Designing a minibinder against a DNA methyltransferase-like repair domain

A helical tyrosine, offering a broad aromatic ring and a polar hydroxyl, was the most distinctive residue of this site. It belonged to the target, a methylated-DNA-[protein]-cysteine S-methyltransferase DNA binding domain-containing protein. All structures and binding effects described here were computed, and none was measured.

Target sequence: MEPTAKEGFFERVYQMVEQVPEGMVATYGQIAKLVGEPRRARYVGYALHVNPRPGIIPCHRIVFADGRLAPGFAFGGPEAQRELLEAEGVSFLADGRVDLSANRWPAGIE

Starting binder, 79 residues: PSRALRILMRMLDRALRRAARRAEPDTWREAFADVIDEVFAEFDRLLGPLDVDNEEEYDELNRHIDEQRRAFRAAVARR

This is the structural model for those sequences.
């Protein structure tokens, strides 16, 4: 008997990322934890790199654990990611990292 | 590129060529993402995950994926 069908890892990532509010960011590890795959943060990055609905799935809201933007952000590079986040009111540190203390989505963080 | 990365790239190329023959033109991006997901799951089972701390390898794979996305879209459109 075949296993019961369920959504693949990428679709679970996209659905979780859609929950990140405007003006907030989450980390790749945070998303991985929330979708039940805490050791697959890198694979969250791959899922977002191939985002099939850019502009709808807000992949620009996902950053590294230290607040760095994605150097290979697939939809215009890190400058485009920064512009999208600034338009949403996200604050940045002097070195270009997101100020996580001010902008981190609290879901799944203890 | 590492041996593991070369294997993954070959797995991607094979699976994407196969899927391009069947993908719907209007939803090709979803088909592309699904194939990537499936190949990564299979790669993880066979060889274990890629090194999470290797930024150069991550960037190289994403560049390869970008090339494959363009080729996949073109192959679907030619049908």

In the starting model, that tyrosine, target Tyr46, lay against the binder's second and third helices. Helix 2 ran from target Pro52 past Val50 and Phe10 to Tyr43. The following loop reached target Arg42, and helix 3 returned toward target His49. Each round made substitutions in the parent sequence, meaning the best binder so far.

Round 1. Helix 2 received Glu30 to Leu, Phe40 to Lys and Asp44 to Asn, and helix 3 received Glu55 to Val. Glu30 had touched target Pro52, Phe40 target Phe10, Tyr43 and Tyr46, and Asp44 target Tyr43; Glu55 had no stable partner. The set was predicted to impair binding severely. The variant could not be placed reliably, perhaps because a charged lysine suited the aromatic cluster poorly.

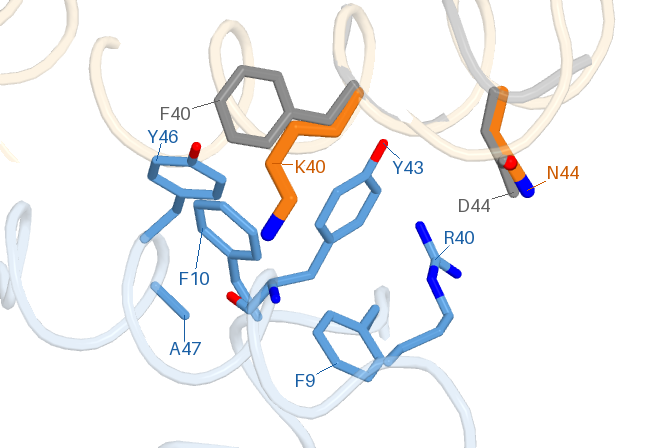
Binder Phe40 to Lys and Asp44 to Asn are overlaid on the parent pose, old side chains gray and new ones orange, near target Phe10, Tyr43 and Tyr46 in blue. Throughout, dashed lines are the polar contacts of just the one model drawn; the description keeps to bonds found in a majority of the models.

Round 2. Glu30 to Asp, Phe43 to Leu, Leu50 to Tyr and Asn62 to Asp spanned both helices and the loop. Glu30 had rested on target Pro52 and Asn62 on target Tyr46 and His49, while Phe43 and Leu50 grazed target Tyr43. Predicted binding was greatly impaired. Asp30 gained a salt bridge to target Arg53 and Tyr50 a backbone hydrogen bond to target Tyr43, but looser packing at Asp62 may have outweighed both.

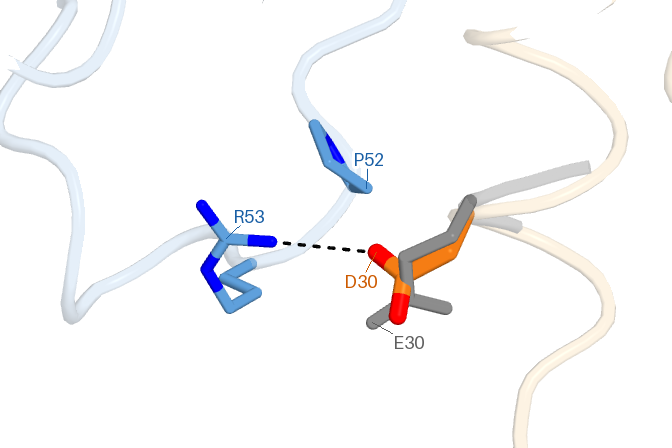
Binder Glu30 to Asp is shown with target Pro52 and Arg53.

Round 3. Val52 to Ala in the loop accompanied Glu55 to Ala, Tyr58 to Ser and Leu61 to Phe in helix 3. Val52's backbone had bonded to target Arg42, Tyr58 had covered target Arg42, Gly45 and Tyr46, and Leu61 had met that same tyrosine. These substitutions were predicted to impair binding. Ala52 and Phe61 preserved their contacts, but Ser58 scarcely reached the target, suggesting that the lost ring mattered.

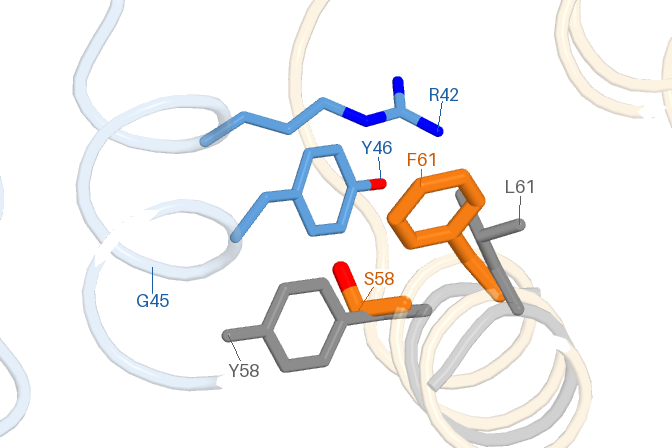
Binder Tyr58 to Ser and Leu61 to Phe appear beside target Arg42, Gly45 and Tyr46.

Round 4. Phe32 to Trp and Phe43 to Ile altered helix 2, where Phe32 had leaned on target Val50 and Phe43 had brushed target Tyr43. The pair was predicted to impair binding sharply. Trp32 still met target Val50, but Ile43 made no lasting contact and binder Arg69 lost its hydrogen bond to target His49. The new shapes may have disturbed how the binder's helices fitted together.

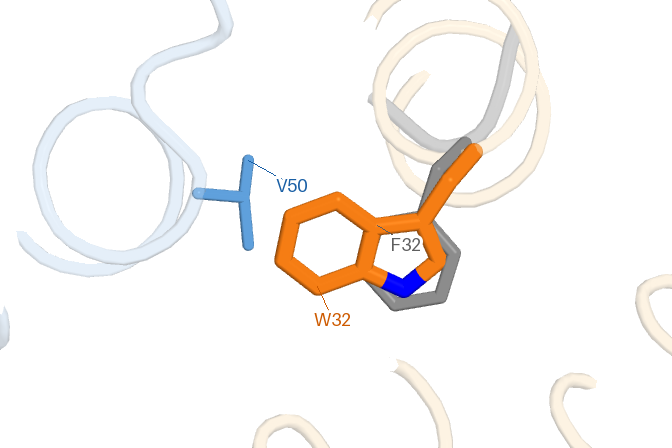
Binder Phe32 to Trp is drawn with target Val50.

Round 5. Ala33 to Leu and Phe40 to Trp enlarged two helix 2 side chains. Ala33 had skimmed target Phe10, Tyr14 and Val50, and Phe40 had occupied the aromatic cluster. A large impairment of binding was predicted, and no dependable arrangement emerged. Crowding was plausible at either position.

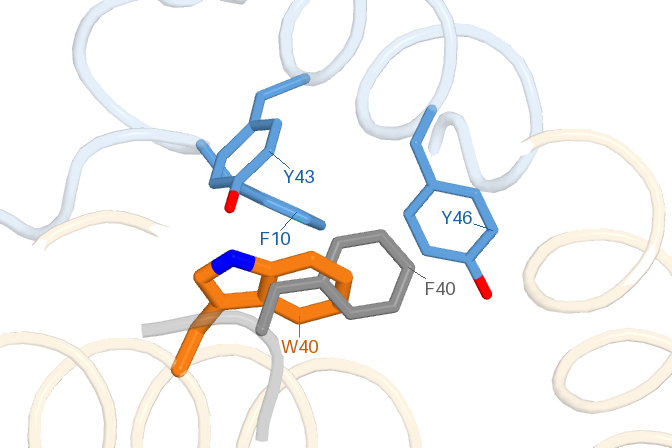
Binder Phe40 to Trp is shown with target Phe10, Tyr43 and Tyr46.

Round 6. The substitutions were Asp37 to Phe, Asp44 to Thr, Asn54 to Trp and Tyr58 to Ser. Asp37, in helix 2, had hydrogen-bonded to the backbone of target Phe9 and Phe10. Asp44 had met target Tyr43, loop residue Asn54 had grazed target Arg42, and Tyr58 had covered the patch around target Gly45. Modelled binding was severely impaired, and the binder's position became uncertain. Phenylalanine could not replace aspartate's hydrogen bonds, one likely cost among several.

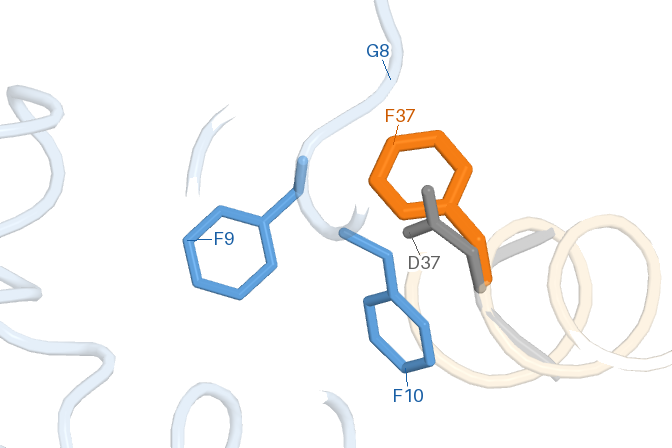
Binder Asp37 to Phe is overlaid on the parent pose near target Gly8, Phe9 and Phe10.

Round 7. Val52 to Asp and Asp66 to Thr changed the loop residue bonded to target Arg42 and a helix 3 residue bonded to target His49. Together they were predicted to impair binding. Both hydrogen bonds survived, and Asp52 added packing and a salt bridge with target Arg42, so the contacts did not explain the result.

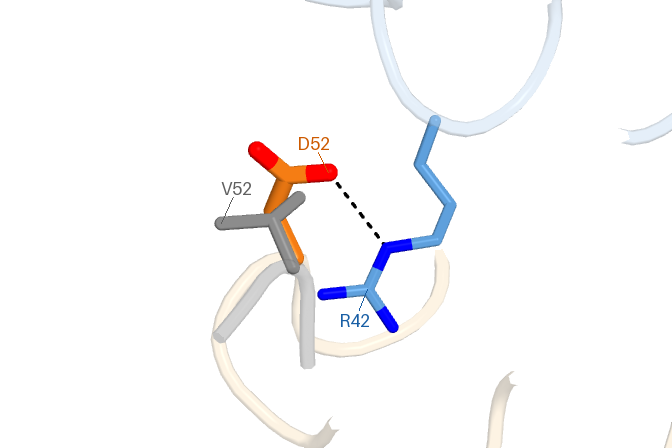
Binder Val52 to Asp appears with target Arg42.

Round 8. Phe43 to Gln was paired with Asn62 to Asp. Phe43 had lightly touched target Tyr43, and Asn62 had lain against target Tyr46 and His49. The prediction was greatly impaired binding. Asp62 kept only the histidine contact, while binder Phe40 left target Tyr43 and binder Tyr58 left target Gly45. Phe43 may have supported the interface from within the binder, though the added charge was equally suspect.

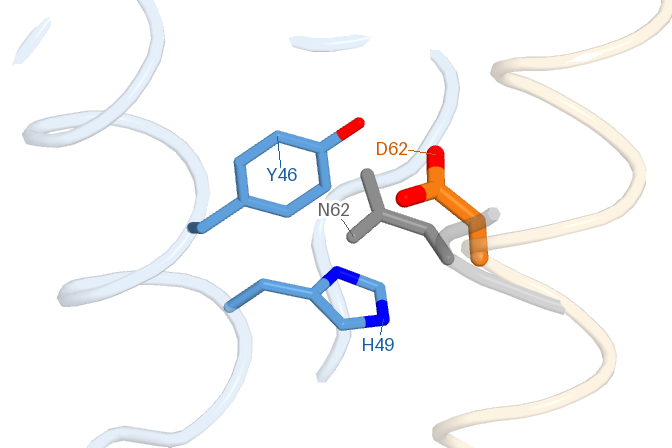
Binder Asn62 to Asp is drawn beside target Tyr46 and His49.

Round 9. Ile36 to Val and Asp37 to Glu in helix 2 came with Asp51 to Ala and Asn54 to Ser in the loop. Ile36 had touched target Phe10, Asp37 had bonded to the backbone there, Asp51 had lacked a regular partner, and Asn54 had brushed target Arg42. The combination was predicted to improve binding and became the parent sequence. Val36 met target Phe10 and Val50, while Glu37 kept the backbone bonds and reached target Gly8. Binder Ala33, Leu50 and Ile65 also gained packing, suggesting a closer overall fit that no single substitution could claim.

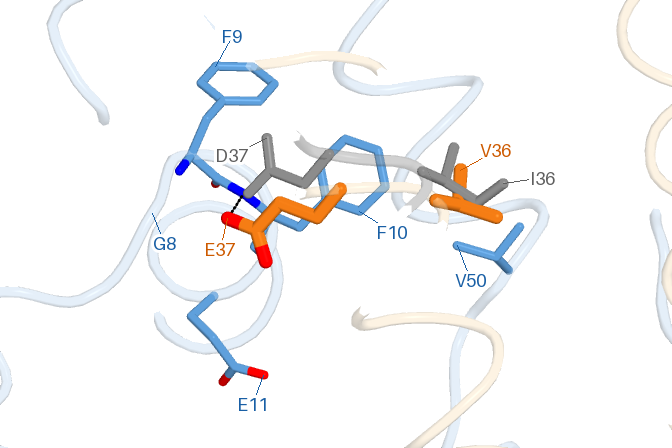
Binder Asp37 to Glu and Ile36 to Val are shown with target Gly8, Phe9, Phe10 and Val50.

Round 10. Arg29 to Met, Glu37 to Thr and Phe40 to Tyr in helix 2 joined Asp53 to Glu in the loop. The old residues had respectively met the target's Pro52, backbone at Phe9 and Phe10, aromatic cluster and, faintly, Arg42. This was predicted to impair binding. Thr37 lost the backbone bonds, probably being too short, Tyr40 missed target Tyr43, and Met29 shifted to target Pro54.

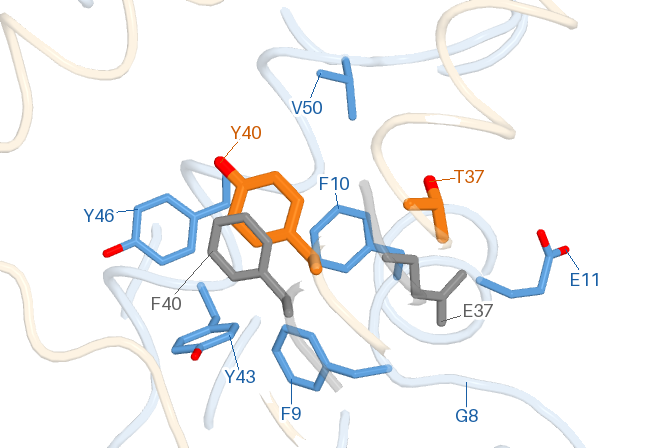
Binder Glu37 to Thr and Phe40 to Tyr appear with target Phe9, Phe10, Tyr43 and Tyr46.

Round 11. Asp44 to Lys was combined with Tyr58 to Phe. In this parent, Asp44 had formed a salt bridge with target Arg40, and Tyr58 had covered target Arg42, Gly45 and Tyr46. Binding was predicted to be strongly impaired. Phe58 retained the ring's contacts, whereas Lys44 put a positive charge near target Arg40, making repulsion the likelier cause.

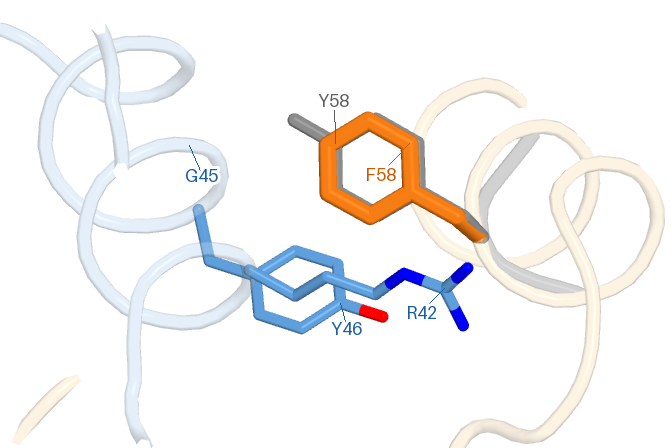
Binder Tyr58 to Phe is drawn with target Arg42, Gly45 and Tyr46.

Round 12. Ala33 to Phe and Val36 to Phe placed rings on helix 2. Ala33 had sat against target Val50 and Pro52, and Val36 against target Phe10 and Val50. The pair was predicted to impair binding greatly. Phe33 additionally reached target Phe10 and Tyr14, but binder Glu30 left target Pro52 and Glu37 lost its bond to target Phe9. The bulk may have wedged the helix out of position.

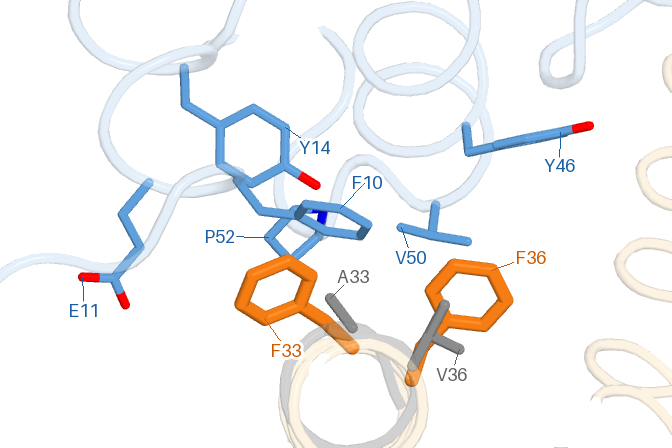
Binder Ala33 to Phe and Val36 to Phe are shown with target Phe10, Tyr14, Val50 and Pro52.

Round 13. Helix 2 took Arg29 to Leu and Ala33 to Tyr, and helix 3 took Ile65 to Tyr and Arg69 to Leu. The first pair had touched target Pro52; Ile65 had rested on target His49, and Arg69 had bonded to its backbone. Severely impaired binding was predicted, with no trustworthy placement. Crowding and the loss of arginine's hydrogen bond were possible reasons.

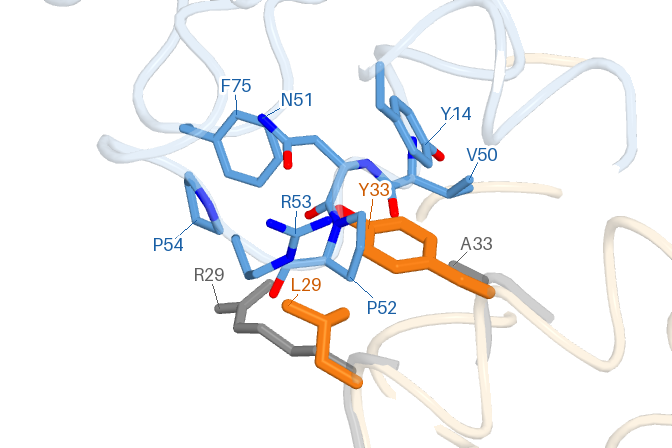
Binder Ala33 to Tyr and Arg29 to Leu are overlaid on the parent pose near target Tyr14, Val50 and Pro52.

Round 14. This round introduced Ala33 to Leu, Asp44 to Trp, Tyr58 to Glu and Asn62 to Lys. Ala33 had met target Val50 and Pro52, Asp44 target Arg40, and both Tyr58 and Asn62 target Tyr46. The set was predicted to impair binding heavily. Glu58 gained a salt bridge to target Arg42, but the bridge to target Arg40 vanished. Binder Phe32, Leu33 and Val36 all missed target Val50, again suggesting little room at position 33.

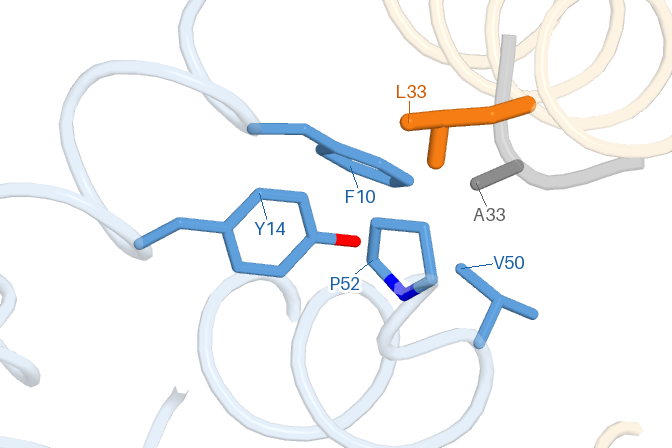
Binder Ala33 to Leu appears with target Phe10, Tyr14, Val50 and Pro52.

Round 15. Glu30 to His accompanied Tyr58 to Glu. Glu30 had touched target Pro52 and paired with target Arg53, while Tyr58 had spanned target Arg42, Gly45 and Tyr46. Computed binding was sharply impaired. His30 lost the salt bridge. Glu58 formed one with target Arg42 and hydrogen-bonded to target Tyr46, but these polar links may have been a poor exchange for ring packing.

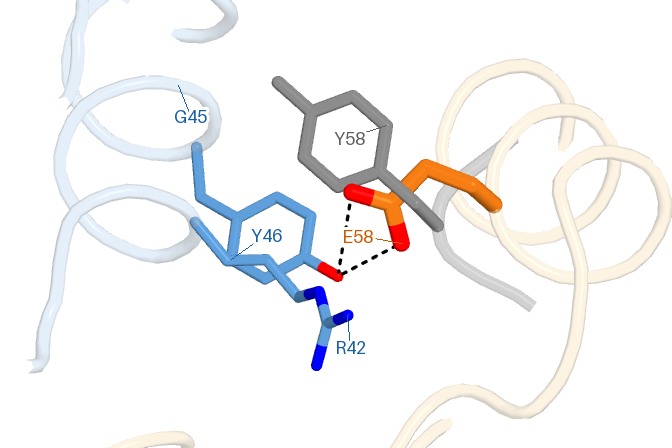
Binder Tyr58 to Glu is shown beside target Arg42, Gly45 and Tyr46.

Round 16. Arg29 to Thr changed a helix 2 residue lying on target Pro52, and Asp59 to Gln a helix 3 residue without a consistent partner. The pair was predicted to improve binding, and both entered the parent sequence. Thr29 kept the packing and added a hydrogen bond to that proline's backbone, while Gln59 just brushed target Pro71 and Gly72. The new bond was a plausible reason, although removing a negative charge could also have contributed.

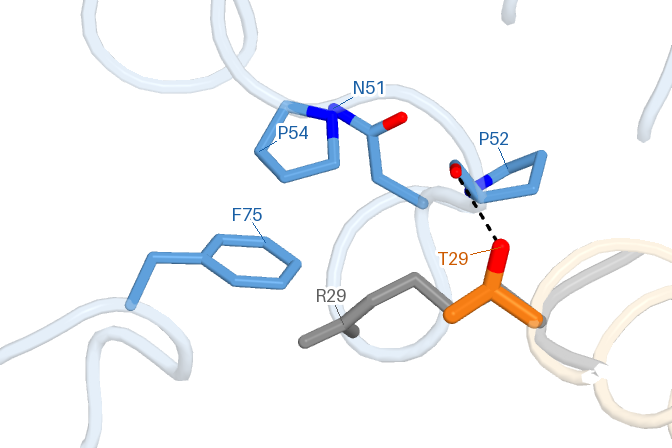
Binder Arg29 to Thr is drawn with target Asn51, Pro52, Pro54 and Phe75.

Round 17. Asp44 to Glu came with Asp53 to Ile. Asp44 had by now both paired with target Arg40 and hydrogen-bonded to target Tyr43; Asp53 had no persistent contact. The substitutions were predicted to impair binding. Although Ile53's backbone bonded to target Arg42, Glu44 kept only the salt bridge, and binder Phe40, Val52 and Tyr58 lost some packing. Aspartate's shorter reach perhaps suited its partners better.

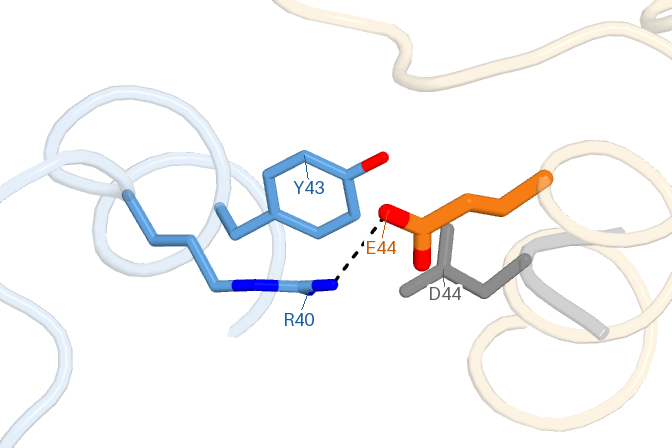
Binder Asp44 to Glu appears with target Arg40 and Tyr43.

Round 18. Glu37 to Asn, Phe40 to Leu, Asp44 to Glu and Asp66 to Glu were made together. The old residues had respectively engaged the target's backbone at Phe9 and Phe10, its Tyr43 and Tyr46, its Arg40 and Tyr43, and its His49. The set was predicted to impair binding greatly. Leu40 still met the aromatic cluster, but the other three lost their hydrogen bonds, which probably contributed even though Glu44 retained the salt bridge.

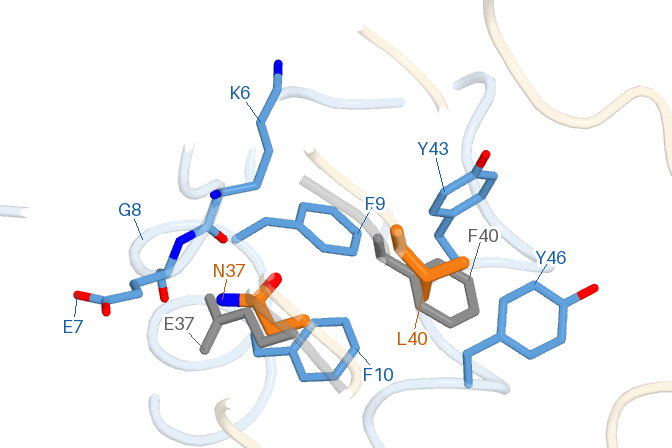
Binder Glu37 to Asn and Phe40 to Leu are shown with target Phe9, Phe10, Tyr43 and Tyr46.

The best design overall came from round 16 and had a confidently predicted interface. It carried Arg29 to Thr, Ile36 to Val, Asp37 to Glu, Asp51 to Ala, Asn54 to Ser and Asp59 to Gln.

Final binder: PSRALRILMRMLDRALRRAARRAEPDTWTEAFADVVEEVFAEFDRLLGPLAVDSEEEYQELNRHIDEQRRAFRAAVARR

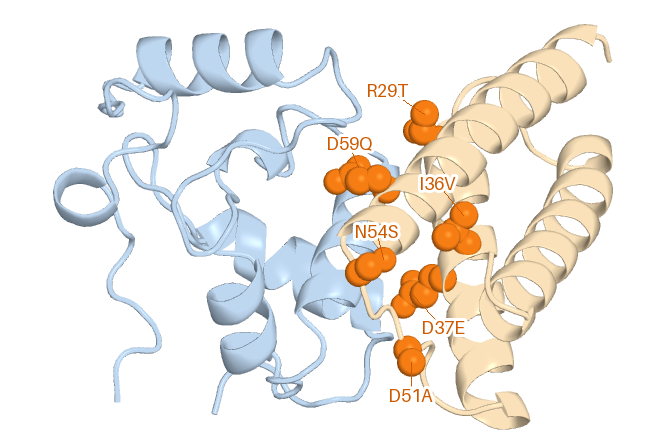
The whole final complex shows the target in pale blue and the binder in pale orange, with side chains that differ from the start as orange spheres.

Because substitutions always came in groups, preferences at individual positions remained inferences. Along binder helix 2, the predictions favored compact residues facing target Pro52, Val50 and Phe10: a hydrogen-bonding Thr29, then Ala33 and Val36, with Phe32 alongside. They favored Phe40 against the target's tyrosines, and acids of suitable length nearby: Glu30 for target Arg53, Glu37 for the backbone of target Phe9 and Phe10, and Asp44 for target Arg40 and Tyr43.

Along helix 3, they favored an aromatic ring at position 58 across target Arg42, Gly45 and Tyr46, supported by Leu61 and a neutral Asn62. Binder Ile65, Asp66 and Arg69 held target His49 through packing and hydrogen bonds.

The predictions disfavored variants with bulk at binder positions 33 and 36, lysine at 40 or 44, no acid at 37, or a replacement for Phe43. New salt bridges did not rescue the variants that gained them. What the predictions favored most was modest change that preserved the aromatic packing and the hydrogen bonds to the target's backbone.